A helical minibinder for a Ruminococcus sigma factor

A tyrosine sits in the middle of this site, with phenylalanines around it and a run of acidic side chains nearby. It belongs to the target, a sigma-70 family RNA polymerase sigma factor from Ruminococcus, paired here with an 85-residue minibinder. Nothing below has been measured; every structure and every effect on binding is a prediction.

Target sequence: MTGTEYSALYVRSPEKAYKKLFDTYCKYVYAIVYNKIGRIASHEDVEECVSDIFSDIFFSYDTESGYEGDLQGYVNTVSSRKAINTYHRICARISHYAEHDEEALGRLSSDIDVEKDSDKSELQKIIMGMINQLGEPDATIVIQKYYYEKKSGDIAKLLNMNAPAVRMRCKRAMSKLKEKLTEVGITL

Starting binder: NDDEGMTDEEREEKFQISLSVALGLIREFLALLKIGDPDAIALARLVWKTAISILNRMAKRYGADNPPIVAALEFLDDSEPYLNQ

Structure prediction before any mutation:
């Protein structure tokens, strides 16, 4: 479905135009979202994100006529942006939950070797931001191990990987986080 | 008095378009529930959530007490148990 085709159908019936848009792109949008957040999100979070993308497309495309020839590119852009924002929102929720779980924080801090921080809430925010910057699959591995205490085998099933690979990536991800924290602490 | 460059007629037209789209999604949701297989139910859940997302944005713009919006949201809330079958 092209943007010109959508706009032409929209003039006659916005309902039919939107239904065709939804039917055309539903599986595509779901795949984008699932590939980005499915490893740290519940099935409900994925469905909510997909649904919010389609409502965003409805309201944003109706007010912006700029993507007449590249509707798939527009759908891709909106989907990717919303998935990234949803990823960050989930991570922020997990970080807030972890502020009341000293054992989980202690495990991460011990692995990173961060010393002399009297504001552990601020440290948690910094660490979560750095976890988000690791990219996939490493961010998912760290979150699943750190916040959900999943074993490498369970994480491997979630990510369609083998358990040794999950352990190796987790060790590398923790080393990267240590480097990032050292860089911030050194420059302050 | 809002000054978004929109006439009362344009605002009402956008409301009616959005409501028509939401009601169309409700009809699709009900059609998928009738099919009832696991793939249809999974899609029904996405359609159900999308209708709610549109109606919630409409409530922010046109008022949370807007009678067609309230009625549609209440219908969707009452219909949620059918998605768990």
């Amino acid at each position: 479905m092209t943007g010109t085709e959508y706009s032409a159908l929209y003039v006659r019936s916005p309902e039919k135009a939107y239904k065709k848009l939804f039917d055309t792109y539903c599986k595509y949008v779901y795949a984008i979202v699932y590939n980005k957040i499915g490893r740290i999100a519940s099935h409900e979070d994925v469905e909510e994100c997909v649904s919010d993308i389609f409502s965003d497309i409805f309201f944003s495309y109706d007010t912006e006529s700029g993507y007449e020839g590249d509707l798939q590119g527009y759908v891709n852009t909106v989907s990717s942006r919303k998935a990234i924002n949803t990823y960050h929102r989930i991570c922020a929720r997990i970080s807030h939950y972890a502020e009341h779980d000293e054992e989980a924080l202690g495990r991460l801090s011990s692995d990173i070797d961060v010393e002399k921080d009297s504001d552990k809430s601020e440290l948690q925010k910094i660490i979560m931001g750095m976890i988000n910057q690791l990219g996939e699959p490493d961010a998912t591995i760290v979150i699943q191990k750190y916040y959900y205490e999943k074993k490498s085998g369970d994480i491997a099933k979630l990510l369609n990987m083998n358990a040794p690979a999950v352990r190796m990536r987790c060790k590398r991800a923790m080393s990267k986080l240590k480097e990032k924290l050292t860089e911030v602490g050194i420059t302050l | 008095n809002d000054d978004e460059g929109m006439t009362d007629e344009e605002r009402e037209e956008k409301f009616q378009i959005s409501l028509s789209v939401a009601l169309g999604l409700i009809r699709e949701f009900l059609a998928l529930l009738k099919i009832g297989d696991p793939d249809a139910i999974a899609l029904a859940r996405l359609v159900w959530k999308t209708a709610i997302s549109i109606l919630n944005r409409m409530a922010k713009r046109y008022g949370a007490d807007n009678p067609p919006i309230v009625a549609a949201l209440e219908f969707l809330d009452d219909s949620e148990p059918y998605l768990n079958q």

The binder's first helix lies across target Pro14, Glu15, Tyr18, Lys19 and Phe58. Its second meets target Tyr18 and Phe22 and follows the helix running from Glu44 to Phe59. Each design makes one swap in the current lead, initially the starting binder.

The first swap is V21I, in the first helix, where binder Val21 nestles among target Pro14, Tyr18 and Phe58. V21I is predicted to render the binder far less potent at binding the target. Isoleucine touches the same residues, so the contacts alone do not explain the drop; perhaps the space is too snug for another carbon. Valine stays.

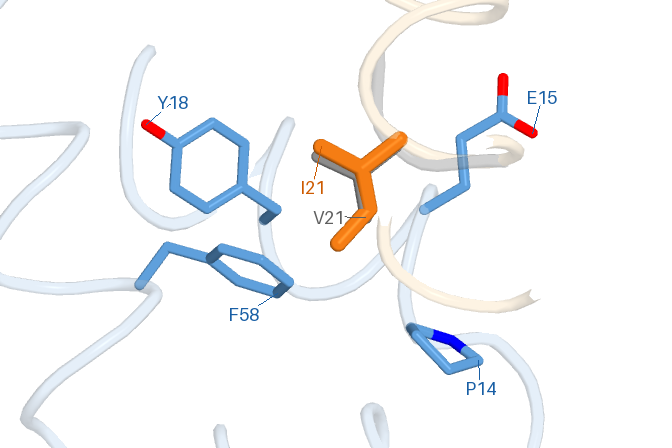
V21I beside target Pro14, Glu15, Tyr18 and Phe58, with the old side chain gray, the new one orange and target residues blue. These views use one predicted model apiece and draw its polar contacts as dashes; the discussion ignores those that don't recur across predictions.

In the second helix, S53R replaces a serine that hydrogen bonds to target Asp52 and Ser55. For this variant, the predicted affinity improves. Arginine stretches along target Glu48, Ser51, Asp52 and Ser55 and forms a salt bridge with Asp52, while binder Lys49 gains one with target Glu48. A long, positive side chain probably suits this acidic stretch well enough to offset the lost hydrogen bond between binder Thr50 and target Ser51. This design becomes the current lead.

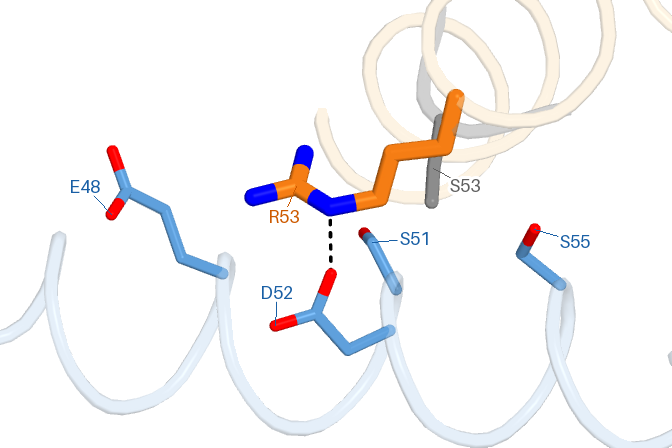
S53R with target Glu48, Ser51, Asp52 and Ser55.

Binder Glu28, in the first helix, forms a salt bridge with target Lys19. The swap E28I strongly disfavors binding in the model and is dropped. Isoleucine still touches the lysine but cannot answer its charge, which suggests that the ion pair is what matters here.

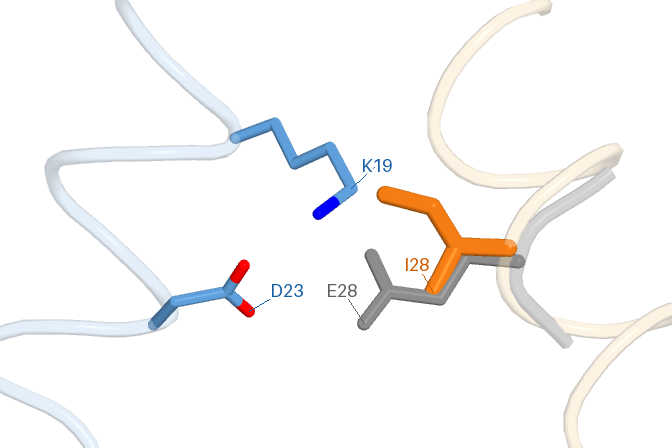
E28I with target Lys19 and Asp23.

K49Y changes a second-helix lysine that bridges to target Glu44 and Glu48 and lies against Glu47. The variant's computed grip on the target is looser than before. Tyrosine stays in contact with Glu47 and Glu48, but the salt bridges disappear, the likely cost of putting a neutral ring among carboxylates. Lysine is kept.

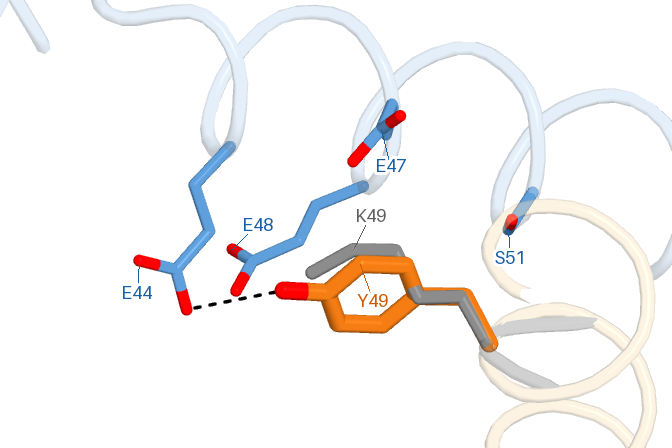
K49Y with target Glu44, Glu47, Glu48 and Ser51, the old binder overlaid on the new pose.

Back in the first helix, S20N alters a serine that hydrogen bonds to target Glu15 in the current lead. Following this swap, the binder is expected to bind less tightly. Asparagine only grazes the glutamate. Although it can also donate a hydrogen bond, its longer side chain seems to put the donor in the wrong place, and serine stays.

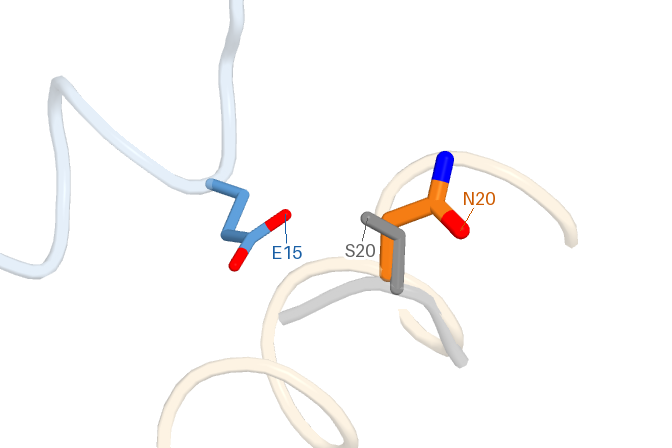
S20N with target Glu15.

Nearby, S18A removes the hydroxyl from a binder serine resting against target Phe58. The modelled complex holds together about as tightly as that of the current lead. Alanine meets the same ring, so the hydroxyl appears to add little. The swap is not carried forward.

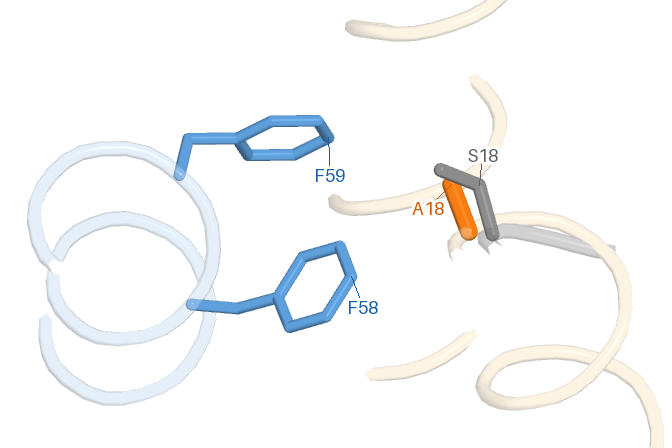
S18A with target Phe58 and Phe59.

K49R returns to the binder lysine that pairs with target Glu44 and Glu48. By the prediction, it renders the binder less potent than the current lead. Arginine keeps the bridge to Glu48 but trades Glu44 for Glu47, and binder Thr50 regains its hydrogen bond to target Ser51. These contacts offer no obvious reason for a loss. Positive charge alone seems insufficient, and lysine, which stays, may simply fit better.

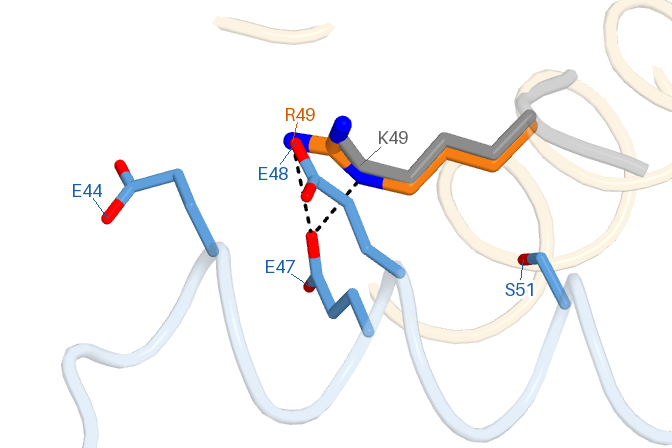
K49R with target Glu44, Glu47, Glu48 and Ser51.

L25A shortens a first-helix leucine that leans on the central tyrosine, target Tyr18. For this variant, the computed affinity declines. Alanine makes no lasting contact with the target, so the leucine's reach is probably needed to cover that part of the ring. Leucine is retained.

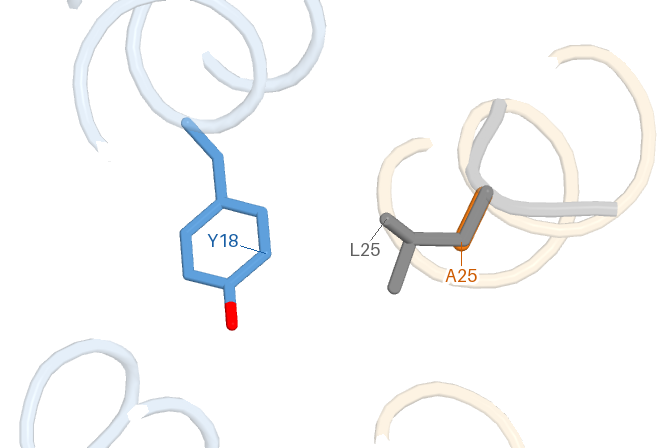
L25A with target Tyr18.

Binder Arg57, in the second helix, pairs with target Asp56 and lies against Phe59. The swap R57Q is predicted to disfavor binding. Glutamine keeps the contact with Phe59, and binder Arg61 now touches that ring too, but the salt bridge is gone. That loss is the likeliest explanation, and Arg57 stays.

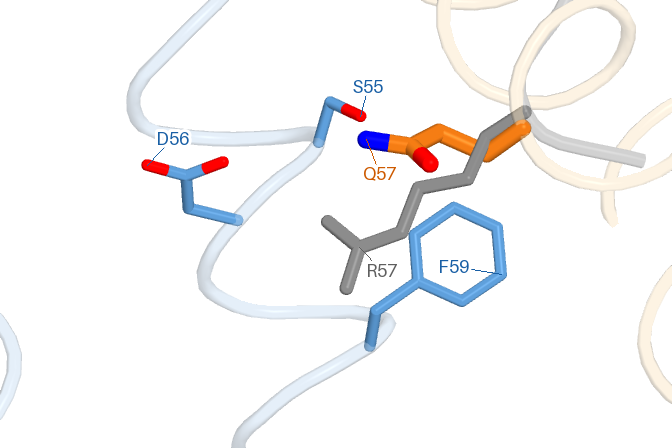
R57Q with target Ser55, Asp56 and Phe59.

G24Y puts a large ring in the first helix, where glycine just brushes target Glu15. The variant's predicted grip is far looser than before. Tyrosine reaches target Glu15 and Lys19, but binder Val21 loses target Pro14, and binder Leu46 shifts its contacts, giving up a backbone hydrogen bond to target Ser51. Changes in both helices suggest that the added bulk disturbs how the whole binder sits. Glycine is kept.

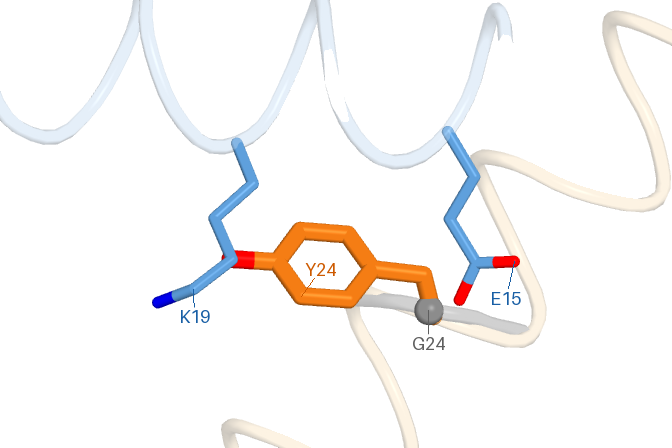
G24Y with target Glu15 and Lys19.

I54V trims a second-helix isoleucine that touches target Tyr18, Ser55, Phe58 and Phe59. After this swap, the binder is expected to bind much less tightly. Valine retains Ser55 and Phe59 but no longer reaches Tyr18 or Phe58, and the backbone hydrogen bond from binder Leu46 is again lost. The missing carbon probably leaves a gap among the aromatic rings. The current lead is unchanged.

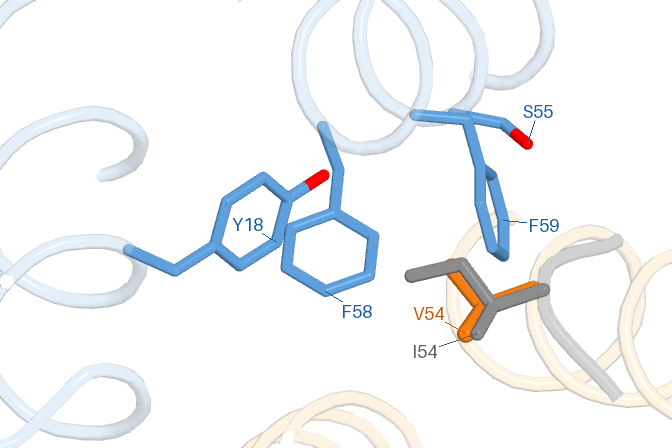
I54V with target Tyr18, Ser55, Phe58 and Phe59.

One turn earlier, T50I replaces a binder threonine that now sits against target Tyr18 and Phe54. The resulting complex is computed to bind more tightly than the current lead. Isoleucine keeps those contacts and adds target Phe22 and Ser51, which binder Leu46 also settles against while losing its backbone hydrogen bond and its contact with target Glu47. The threonine had already lost its own hydrogen bond, so a larger, nonpolar side chain probably fills this aromatic pocket at little cost. The current lead is now S53R+T50I.

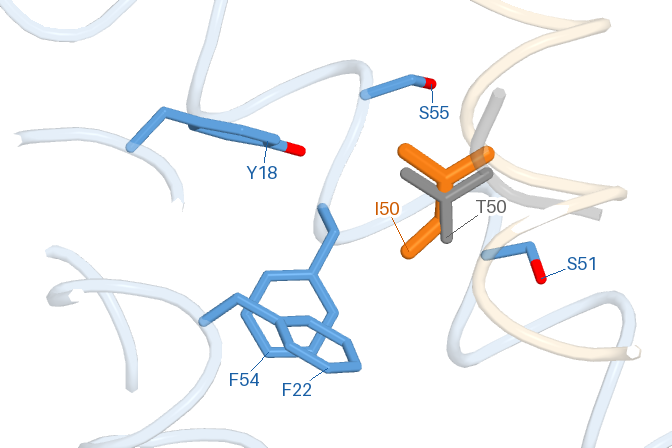
T50I with target Tyr18, Phe22, Ser51, Phe54 and Ser55.

R53M revisits binder Arg53, which in this lead bridges to target Glu48 and Asp52 and runs along Ser51 and Ser55. In the model, the swap makes the binder less potent at binding. Methionine touches all the same residues but forms no salt bridges. This suggests that charge, beyond length alone, accounts for the benefit of arginine, which stays.

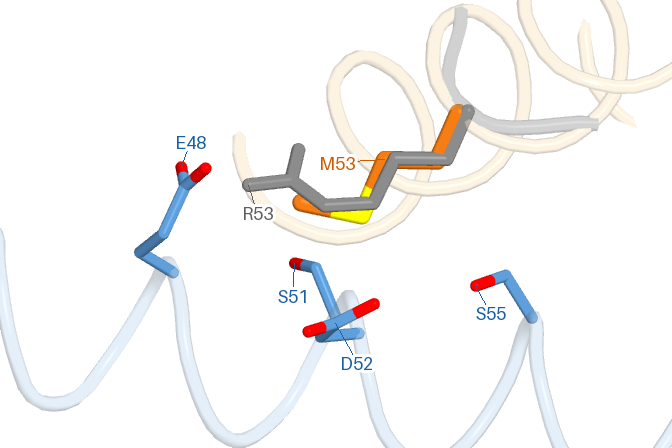
R53M with target Glu48, Ser51, Asp52 and Ser55.

L43F enlarges a second-helix leucine in contact with target Phe22. For this design, the predicted affinity falls. The new ring meets target Cys26 instead of Phe22, perhaps because it cannot fit where the leucine sits and turns away from the aromatic patch. The swap is dropped.

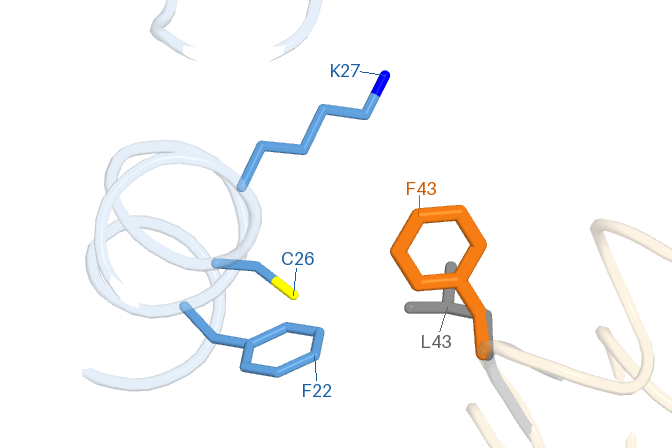
L43F with target Phe22, Cys26 and Lys27.

In the first helix, binder Ile17 rests on target Pro14. The swap I17P favors binding in the calculation. Proline keeps that contact and adds target Tyr10, while binder Arg61 comes against target Phe59. Proline often disrupts helices, but here its compact ring, or a small adjustment of the backbone, may bring the surfaces closer. This swap joins the current lead.

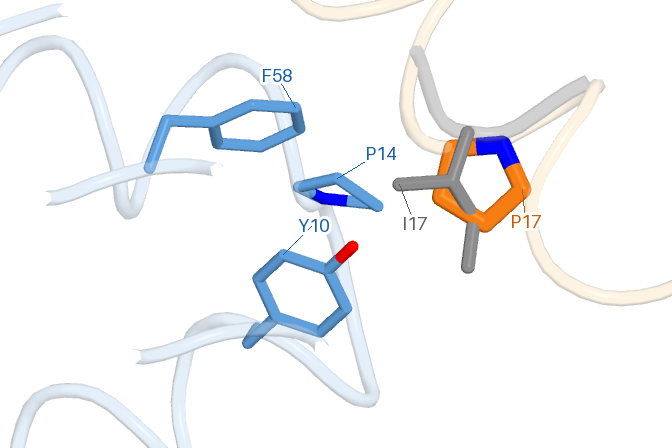
I17P with target Tyr10, Pro14 and Phe58.

K49E reverses the charge of binder Lys49, which now lies along target Glu47 and Glu48 and bridges to the latter. With this swap, the binder is predicted to hold the target less tightly. Glutamate gains a hydrogen bond to target Ser51 but sits close to the like charge of Glu47, and binder Arg45 loses its salt bridge to that same residue. Repulsion is the likely cause, and lysine stays.

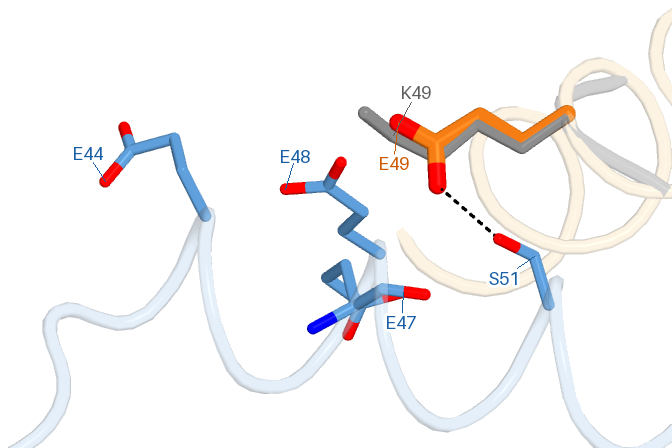
K49E with target Glu44, Glu47, Glu48 and Ser51.

The best design overall is I17P+T50I+S53R. It is predicted to bind far better than the starting binder, and its interface is modelled with confidence.

Final binder: NDDEGMTDEEREEKFQPSLSVALGLIREFLALLKIGDPDAIALARLVWKIAIRILNRMAKRYGADNPPIVAALEFLDDSEPYLNQ

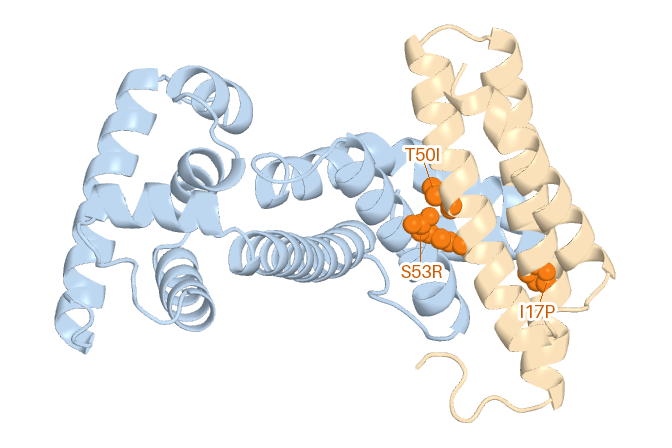
The final complex, with the target pale blue, the binder pale orange and the side chains of I17P+T50I+S53R as orange spheres.

The predictions favor a closely fitted nonpolar core over target Tyr18, Phe22, Phe54, Phe58 and Phe59. Binder Val21, Leu25, Leu43, Ile50 and Ile54 carry it, alongside the untested Leu46 and Val47. Size matters in both directions: isoleucine beats threonine at position 50, but enlarging Val21 or Leu43, or trimming Leu25 or Ile54, weakens predicted binding. At the edge of that core, the binder does best with proline at 17, a hydrogen-bonding serine at 20 and glycine rather than a bulky ring at 24, while 18 accepts serine or alanine.

Around the core, the predictions favor complementary charges: binder Glu28 against target Lys19, and binder Lys49, Arg53 and Arg57 along target Glu48, Asp52 and Asp56. At position 49, lysine is preferred even to arginine. The changes to avoid, by these models, are neutralizing those pairs, placing a negative charge against the acidic helix, and adding bulk where the first helix already lies close to the target.